# Side-chain swaps in a minibinder against a cysteine peptidase inhibitor

The target is the inhibitor of cysteine peptidase from Pseudomonadota.

Target sequence: MSDRVVTRNDQGRTITVQTGDAIVLRIEENLSTGYNWDIAAESGPVLALQHSEHVAATGGLMGCSGMRLLHFVAQAPGSQPIRLQLRRPWDPPNQAIDQFSVTVVVN

Starting binder sequence: SNYFIKYYAKNPKALIEKFKEYKEMIKALLKEPVDLETLEDFRKFLEEIGKELKFSKKLRKEYREVMKLLRKAIRKAKSQ

Predicted structure:
Amino acid sequence: MSDRVVTRNDQGRTITVQTGDAIVLRIEENLSTGYNWDIAAESGPVLALQHSEHVAATGGLMGCSGMRLLHFVAQAPGSQPIRLQLRRPWDPPNQAIDQFSVTVVVN
Amino acid sequence: SNYFIKYYAKNPKALIEKFKEYKEMIKALLKEPVDLETLEDFRKFLEEIGKELKFSKKLRKEYREVMKLLRKAIRKAKSQ
Repeated sequence: MSDRVVTRNDQGRTITVQTGDAIVLRIEENLSTGYNWDIAAESGPVLALQHSEHVAATGGLMGCSGMRLLHFVAQAPGSQPIRLQLRRPWDPPNQAIDQFSVTVVVN
Repeated sequence: SNYFIKYYAKNPKALIEKFKEYKEMIKALLKEPVDLETLEDFRKFLEEIGKELKFSKKLRKEYREVMKLLRKAIRKAKSQ
């Protein structure tokens, strides 16, 4: 079992992992604006979201700039997207100001 | 369909963590000049979600803490 780190540089790519692997998606956000990265599509049986957290940037004084960490486990073989939207919780999905996606293939 | 309800309602641990984050977001919003309309939109969103969620004791505690903090923020914004 190994960790796979996914970042914004992976936007639009296909990531290949093995069943049982952990996937950590890291992406920048600023909570003081109200915008945060959130799941944009219902997940299937291939990936399980274990934990979602915001980690504040070192030395962050003004605003809550930091990283969104999404922890997935590849729990079954198959193919499944991870799709995120940067939006405020109270905005409808069509008001997102940014999007992120990767496709995860699990062997 | 409403992805928040579909995803988070069946993932109660993730939902508890999301409400803890909403508390941090409200605290961060309070450090800035606060727009009452933004806070009221947040309140309406949380109230709509609250009508559709099935609450455990732990989840209800987190939800109540979010609402308490948000009502405090709204009172502060109205007094400015």

All structures and binding effects here are computed, and none has been measured.

## 1. Position 17

The model suggests that alanine in place of the binder's Glu17 leaves affinity about where it was. The glutamate, in helix 2, rests against the target's His51, while alanine makes no lasting contact. That touch appears dispensable, and the starting sequence remains the working design.

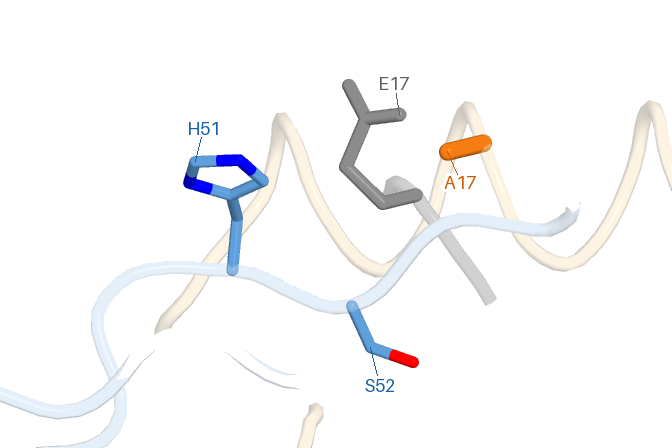
Alanine in place of Glu17 near target His51 and Ser52, with the old side chain gray, the new one orange and target residues blue. Here and below, any dashes link polar atoms that lie close in one sampled model; the description keeps to bonds found in a majority of the models.

## 2. Positions 17, 21, 22 and 45

Were the binder to take asparagine in place of Glu17, lysine in place of Glu21, phenylalanine in place of Tyr22 and leucine in place of Phe45, the predicted result would be a loss of binding. The variant cannot be placed reliably and is dropped. Glu21 forms a salt bridge with the target's Arg68, so repulsion from lysine is plausible, though the other swaps may contribute.

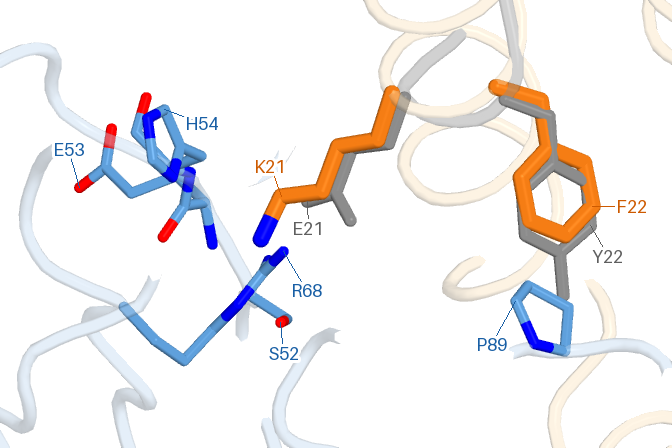
Lysine in place of Glu21 and phenylalanine in place of Tyr22, laid onto the earlier pose near target His54, Arg68 and Pro89.

## 3. Positions 22, 42 and 45

Methionine in place of Tyr22, alanine in place of Phe42 and histidine in place of Phe45 leave the modelled complex about as stable as before, in a different pose. The original rings all meet the target's Pro89, and both phenylalanines also meet its Trp90. Now Met22 reaches both residues, Ala42 keeps only Trp90, and His45 grazes target Asp91. The patch seems to tolerate other packing arrangements, but nothing is carried forward.

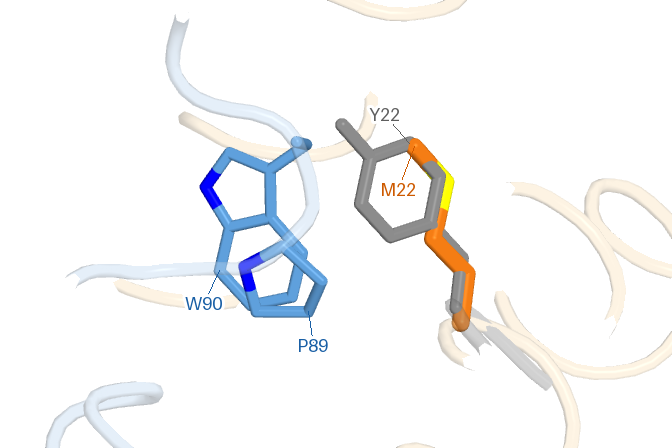
Methionine in place of Tyr22 beside target Pro89 and Trp90, with the old binder laid onto the new pose.

## 4. Position 18

With leucine in place of Lys18, the binder is predicted to engage the target less strongly than the working design does. The lysine pairs with the target's Asp38, despite lying near the like charge of its Arg68. Leucine offers neither charge nor hydrogen bonding, which probably explains why no dependable pose emerges. Lysine stays.

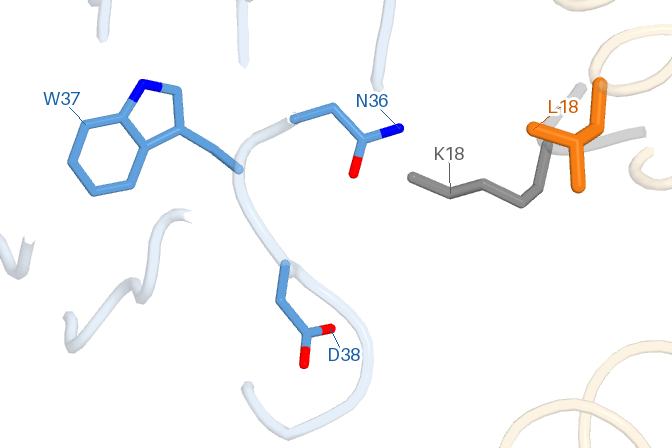
Leucine in place of Lys18 near target Asn36, Trp37 and Asp38.

## 5. Positions 21, 28 and 41

In the variant with serine in place of Glu21, proline in place of Ala28 and phenylalanine in place of Asp41, the binder's computed hold is essentially unchanged. Ser21 trades the salt bridge to target Arg68 for a hydrogen bond and touches target Leu31. Pro28 keeps alanine's contact with target Ser32, and Phe41 adds target Asp91 to the existing Trp90 contact. Elsewhere, the binder's Lys18 gains a hydrogen bond and its Tyr8 loses one. Gains and losses may cancel, and the swaps are set aside.

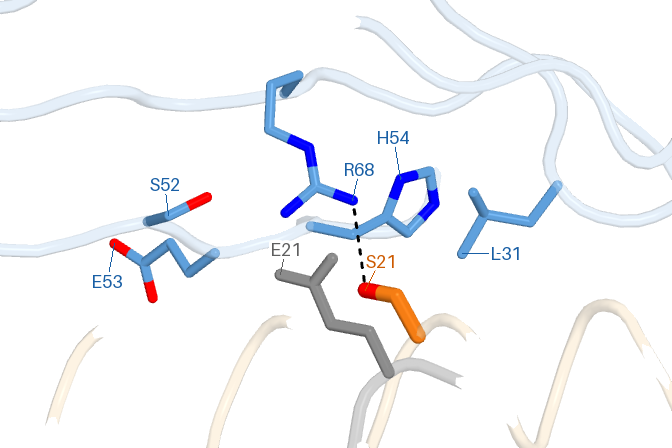
Serine in place of Glu21 near target Leu31, His54 and Arg68.

## 6. Position 28

For arginine in place of Ala28, the predicted effect on binding is unfavorable, and the binding geometry becomes uncertain. Alanine sits against the target's Ser32, where a long, charged side chain may be hard to accommodate. The working design keeps alanine.

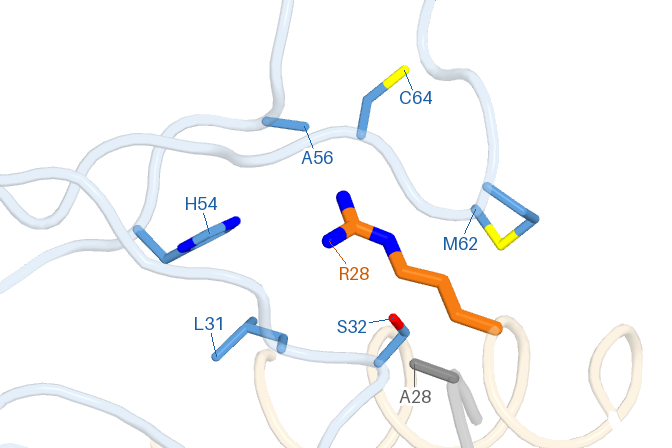
Arginine in place of Ala28 near target Leu31, Ser32, Met62 and Cys64.

## 7. Position 10

The model suggests that arginine in place of Lys10 leaves affinity much the same. This helix 1 lysine has no steady partner, and arginine only brushes the target's Ser43. Keeping the charge at the interface's edge apparently changes little, and the swap is not retained.

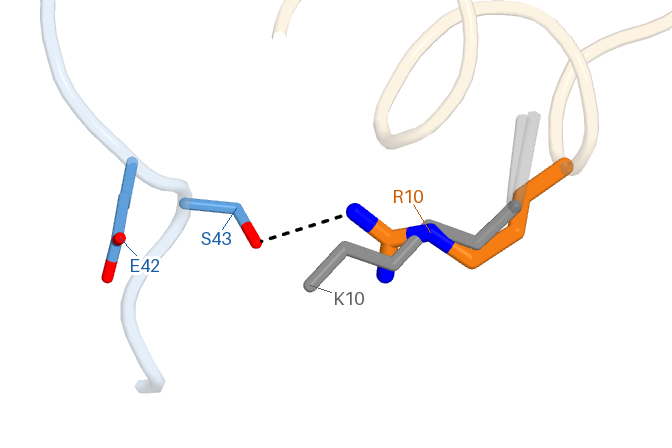
Arginine in place of Lys10 near target Glu42 and Ser43.

## 8. Positions 21, 41 and 42

Aspartate in place of Glu21, glutamate in place of Asp41 and glutamine in place of Phe42 would bring a large predicted loss of binding. With no trustworthy pose, the cause is open. The shorter aspartate may struggle to reach target Arg68, and polar glutamine may cover target Pro89 and Trp90 poorly. The variant is discarded.

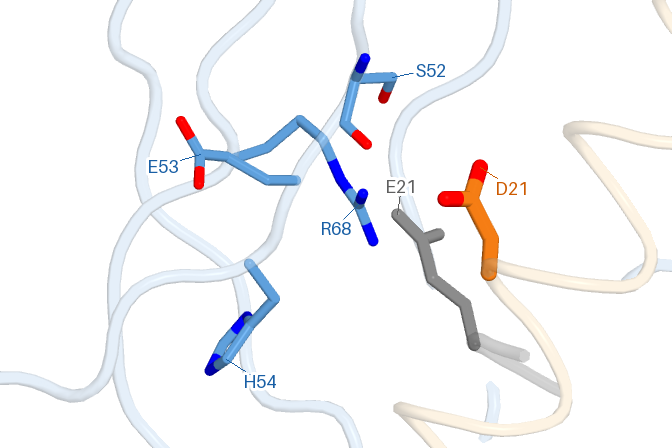
Aspartate in place of Glu21 near target Glu53, His54 and Arg68.

## 9. Positions 21, 28, 42 and 45

Arginine in place of Glu21, leucine in place of Ala28, methionine in place of Phe42 and leucine in place of Phe45 greatly destabilize the modelled complex, leaving its arrangement unclear. The set puts positive charge where the binder met target Arg68, adds bulk by target Ser32 and removes rings from target Pro89 and Trp90. Any of these could matter, and none is kept.

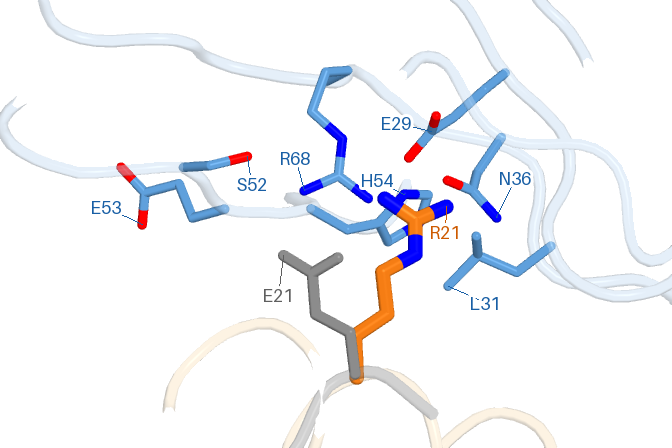
Arginine in place of Glu21, laid onto the earlier pose near target Leu31, His54 and Arg68.

## 10. Positions 3, 8 and 10

With phenylalanine in place of Tyr3, tryptophan in place of Tyr8 and arginine in place of Lys10, the binder is expected to engage about as strongly as before. Phe3 lies along target Ala40, Ala41 and Glu42, as tyrosine did. Trp8 preserves the hydrogen bond to target Asp38 and reaches target Ile39, Leu49 and Ser52, while Arg10 hydrogen-bonds to target Ser43. The added contacts bring no clear benefit, so the working design stands.

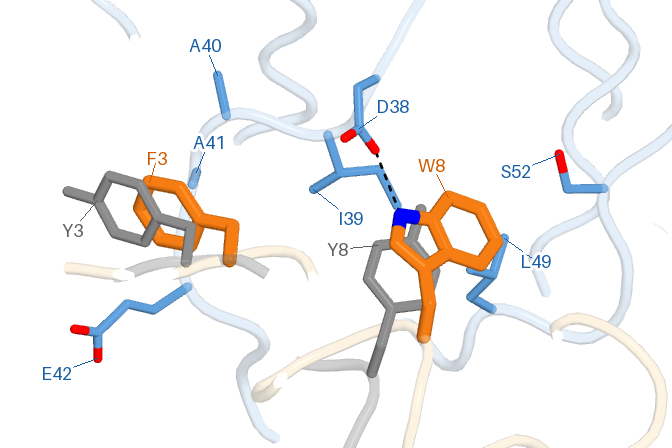
Tryptophan in place of Tyr8 and phenylalanine in place of Tyr3 near target Asp38, Ile39, Glu42 and Leu49.

## 11. Positions 6, 18 and 32

In the variant with arginine in place of Lys6, glutamate in place of Lys18 and lysine in place of Glu32, the predicted hold is far weaker, and no credible pose is found. Arginine could in principle preserve Lys6's salt bridge to target Glu42, and the binder's Glu32 has no regular partner. Suspicion therefore falls on Glu18, an acid where lysine paired with target Asp38, although it is not tested alone. The variant is dropped.

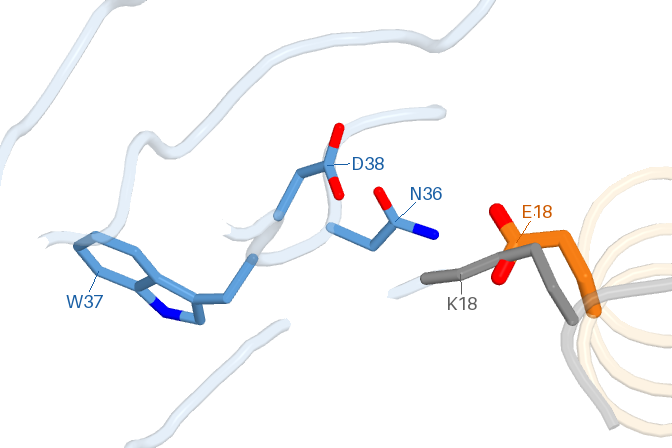
Glutamate in place of Lys18 near target Asn36, Trp37 and Asp38.

## 12. Positions 7, 24 and 45

For phenylalanine in place of Tyr7, isoleucine in place of Glu24 and tyrosine in place of Phe45, the computed effect is favorable. The pose shifts, and position 7 moves from target Ile39, Ser43 and Leu49 to Leu49 and Gln50. Ile24 meets target Leu31, where glutamate had no stable contact, and the binder's Met25 joins it. Tyr45 loses phenylalanine's contacts with target Pro89 and Trp90, though the binder's Leu29 now reaches Trp90.

Nonpolar cover for Leu31 is a plausible benefit, but credit belongs to the set. This becomes the working design.

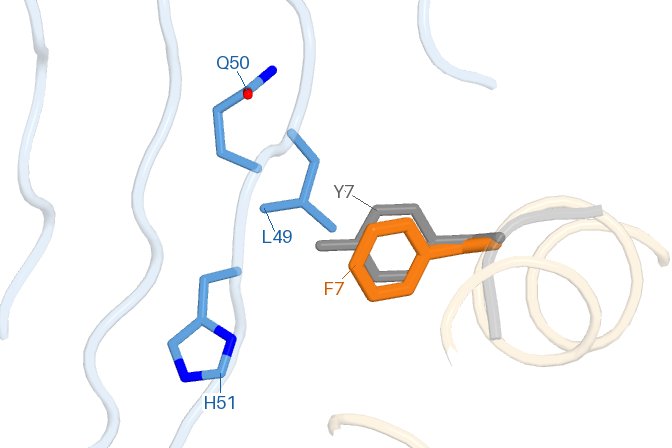
Phenylalanine in place of Tyr7 near target Leu49, Gln50 and His51, with the old binder laid onto the new pose.

## 13. Positions 18, 21 and 26

The model suggests that alanine in place of Lys18, glycine in place of Glu21 and methionine in place of Ile26 leave affinity far lower, with no reliable placement. In the working design, Lys18 hydrogen-bonds to target Asn36, Glu21 binds target Arg68 and the His54 backbone, and Ile26 touches target Trp90. Alanine and glycine cannot supply those polar links, and glycine may also loosen the helix. The swaps are rejected.

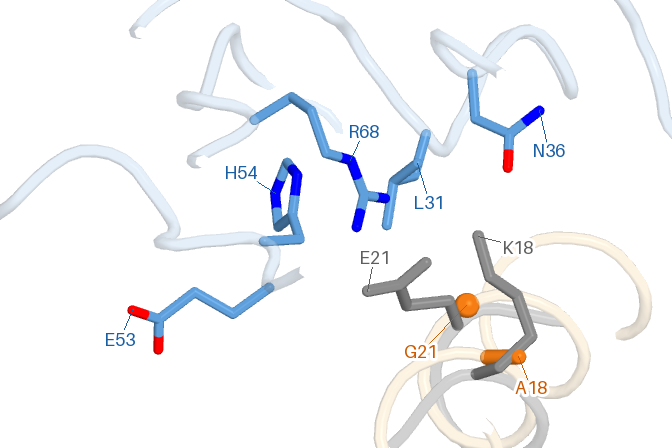
Glycine in place of Glu21 and alanine in place of Lys18, laid onto the earlier pose near target Asn36, His54 and Arg68.

## 14. Position 3

Were the binder to take alanine in place of Tyr3, predicted binding would hardly change. Tyrosine lies against target Ile39 and Leu49, whereas alanine touches target Ala41. As the pose shifts, the binder's Phe7 picks up Ile39 and its Tyr8 regains a hydrogen bond to target Asp38. These neighbors may compensate, and tyrosine stays.

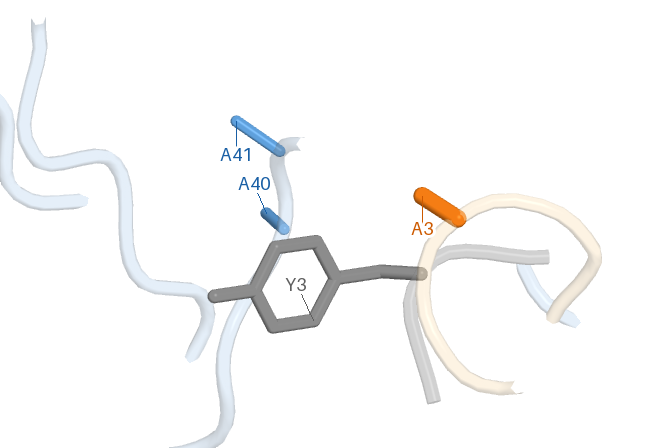
Alanine in place of Tyr3 near target Ala40 and Ala41, with the old binder laid onto the new pose.

## 15. Position 33

Glycine in place of Pro33 stabilizes the modelled complex. Neither residue makes steady contact from this binder loop, so the effect is presumably indirect: a more flexible backbone may let the helices settle differently. In the shifted pose, binder Ile24 gains target Cys64, binder Leu29 exchanges target Trp90 for Thr33, and binder Asp41 returns to Trp90. Other contacts with Pro89 and Trp90 are lost. Glycine joins the working design.

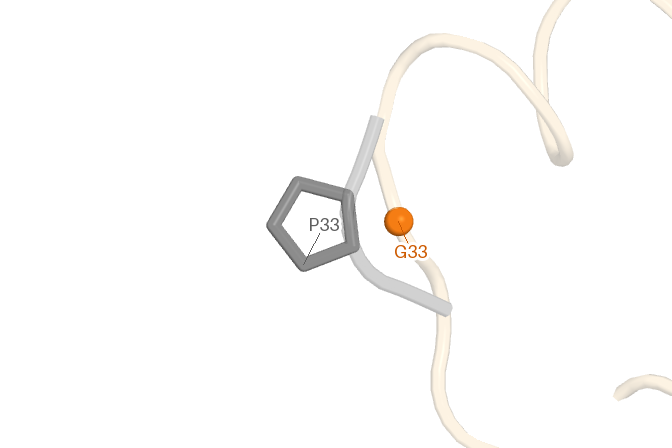
Glycine in place of Pro33, with the old binder laid onto the new pose and no target residue close enough to draw.

## 16. Position 41

With alanine in place of Asp41, the binder is predicted to engage about as strongly as the working design. Both residues lean on the target's Trp90 from helix 3, suggesting that the contact needs no carboxylate. Aspartate is retained.

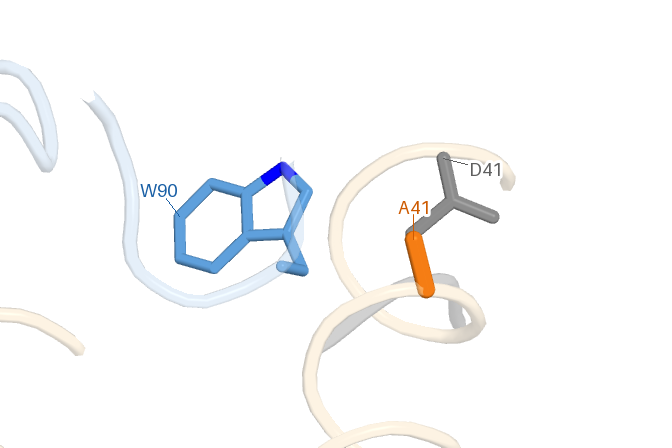
Alanine in place of Asp41 beside target Trp90.

## 17. Positions 4, 29, 41 and 42

In the variant with methionine in place of Phe4, phenylalanine in place of Leu29, alanine in place of Asp41 and methionine in place of Phe42, the computed hold is stronger. Met4 reaches target Ile39 and Leu49, where phenylalanine had no lasting contact. Phe29 extends leucine's contact with target Thr33 to Gly34 and Trp90, while Ala41 and Met42 stay against Trp90. The binder's Ser1 also gains a hydrogen bond to the Ile39 backbone.

Fuller nonpolar packing on both patches may explain the gain. Ala41 was neutral alone, and the other swaps cannot be separated. All four enter the working design.

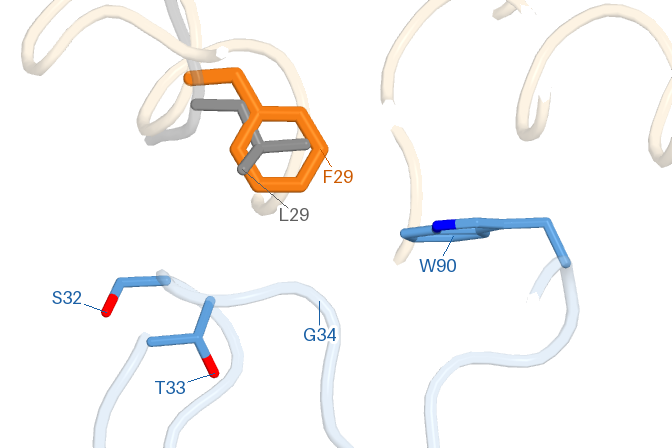
Phenylalanine in place of Leu29 near target Thr33, Gly34 and Trp90.

## 18. Positions 3, 22, 28 and 31

For glutamine in place of Tyr3, proline in place of Tyr22, valine in place of Ala28 and glutamate in place of Lys31, the predicted effect is strongly unfavorable. Gln3 keeps target Ile39 and Ser43 but loses Glu42 and Leu49. Pro22 gives up target Pro89 and may distort helix 2, which would fit the lost hydrogen bond from binder Lys18 to target Asn36. Val28 adds target Met62 and Cys64, and Glu31 settles against Met62, which lysine only skimmed. These additions do not rescue the variant, and it is discarded.

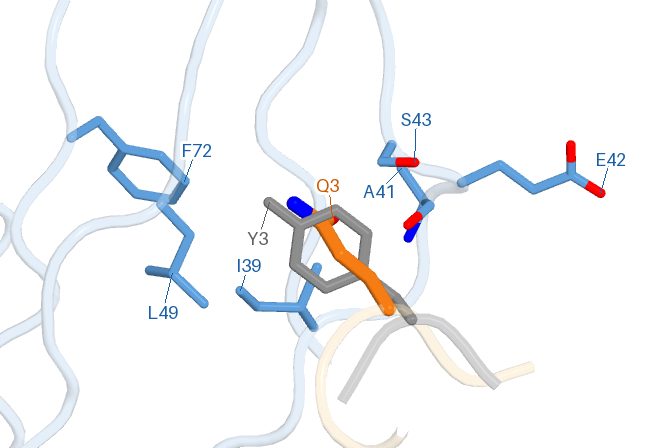
Glutamine in place of Tyr3 near target Ile39, Glu42, Ser43 and Leu49.

## What the predictions favor

The best design is variant 17, which combines the swaps from variants 12, 15 and 17. It has a confidently modelled interface and is predicted to bind far better than the starting binder.

Final binder sequence: SNYMIKFYAKNPKALIEKFKEYKIMIKAFLKEGVDLETLEAMRKYLEEIGKELKFSKKLRKEYREVMKLLRKAIRKAKSQ

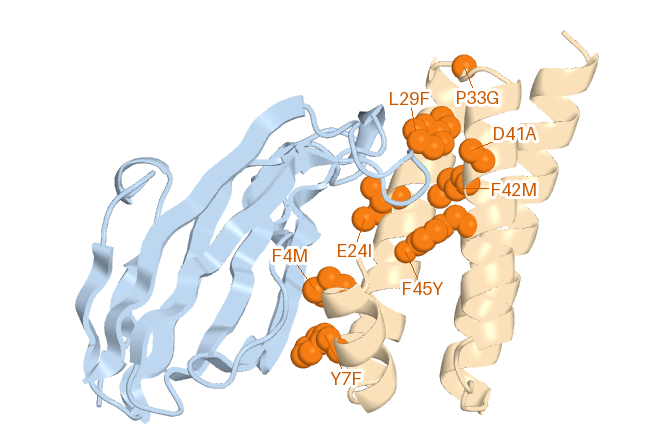
The final complex, with the target pale blue, the binder pale orange and side chains that differ from the start as orange spheres.

The predictions favor nonpolar cover across the target's surface. The binder's Tyr3, Met4 and Phe7 gather around target Leu49, and its Ile24 and Met25 cover target Leu31. Binder Tyr22, Met25, Phe29, Thr38, Ala41, Met42 and Tyr45 surround target Pro89 and Trp90, with Tyr45 back in contact in the final model. Aliphatic and aromatic side chains both serve here, and most were never tested singly.

The polar center favors lysine at binder position 18, hydrogen-bonded to target Asn36, and glutamate at 21, paired with target Arg68. Serine at 21 is tolerated in one combination. A compact residue suits position 28 against target Ser32, and glycine in the binder's loop at 33 helps without a steady contact of its own.

The clearest swaps to avoid are leucine at 18 and arginine at 28, each predicted to weaken binding alone. Positive charge at 21, alanine or glutamate at 18, and proline at 22 also look risky, though that evidence comes only from combined swaps.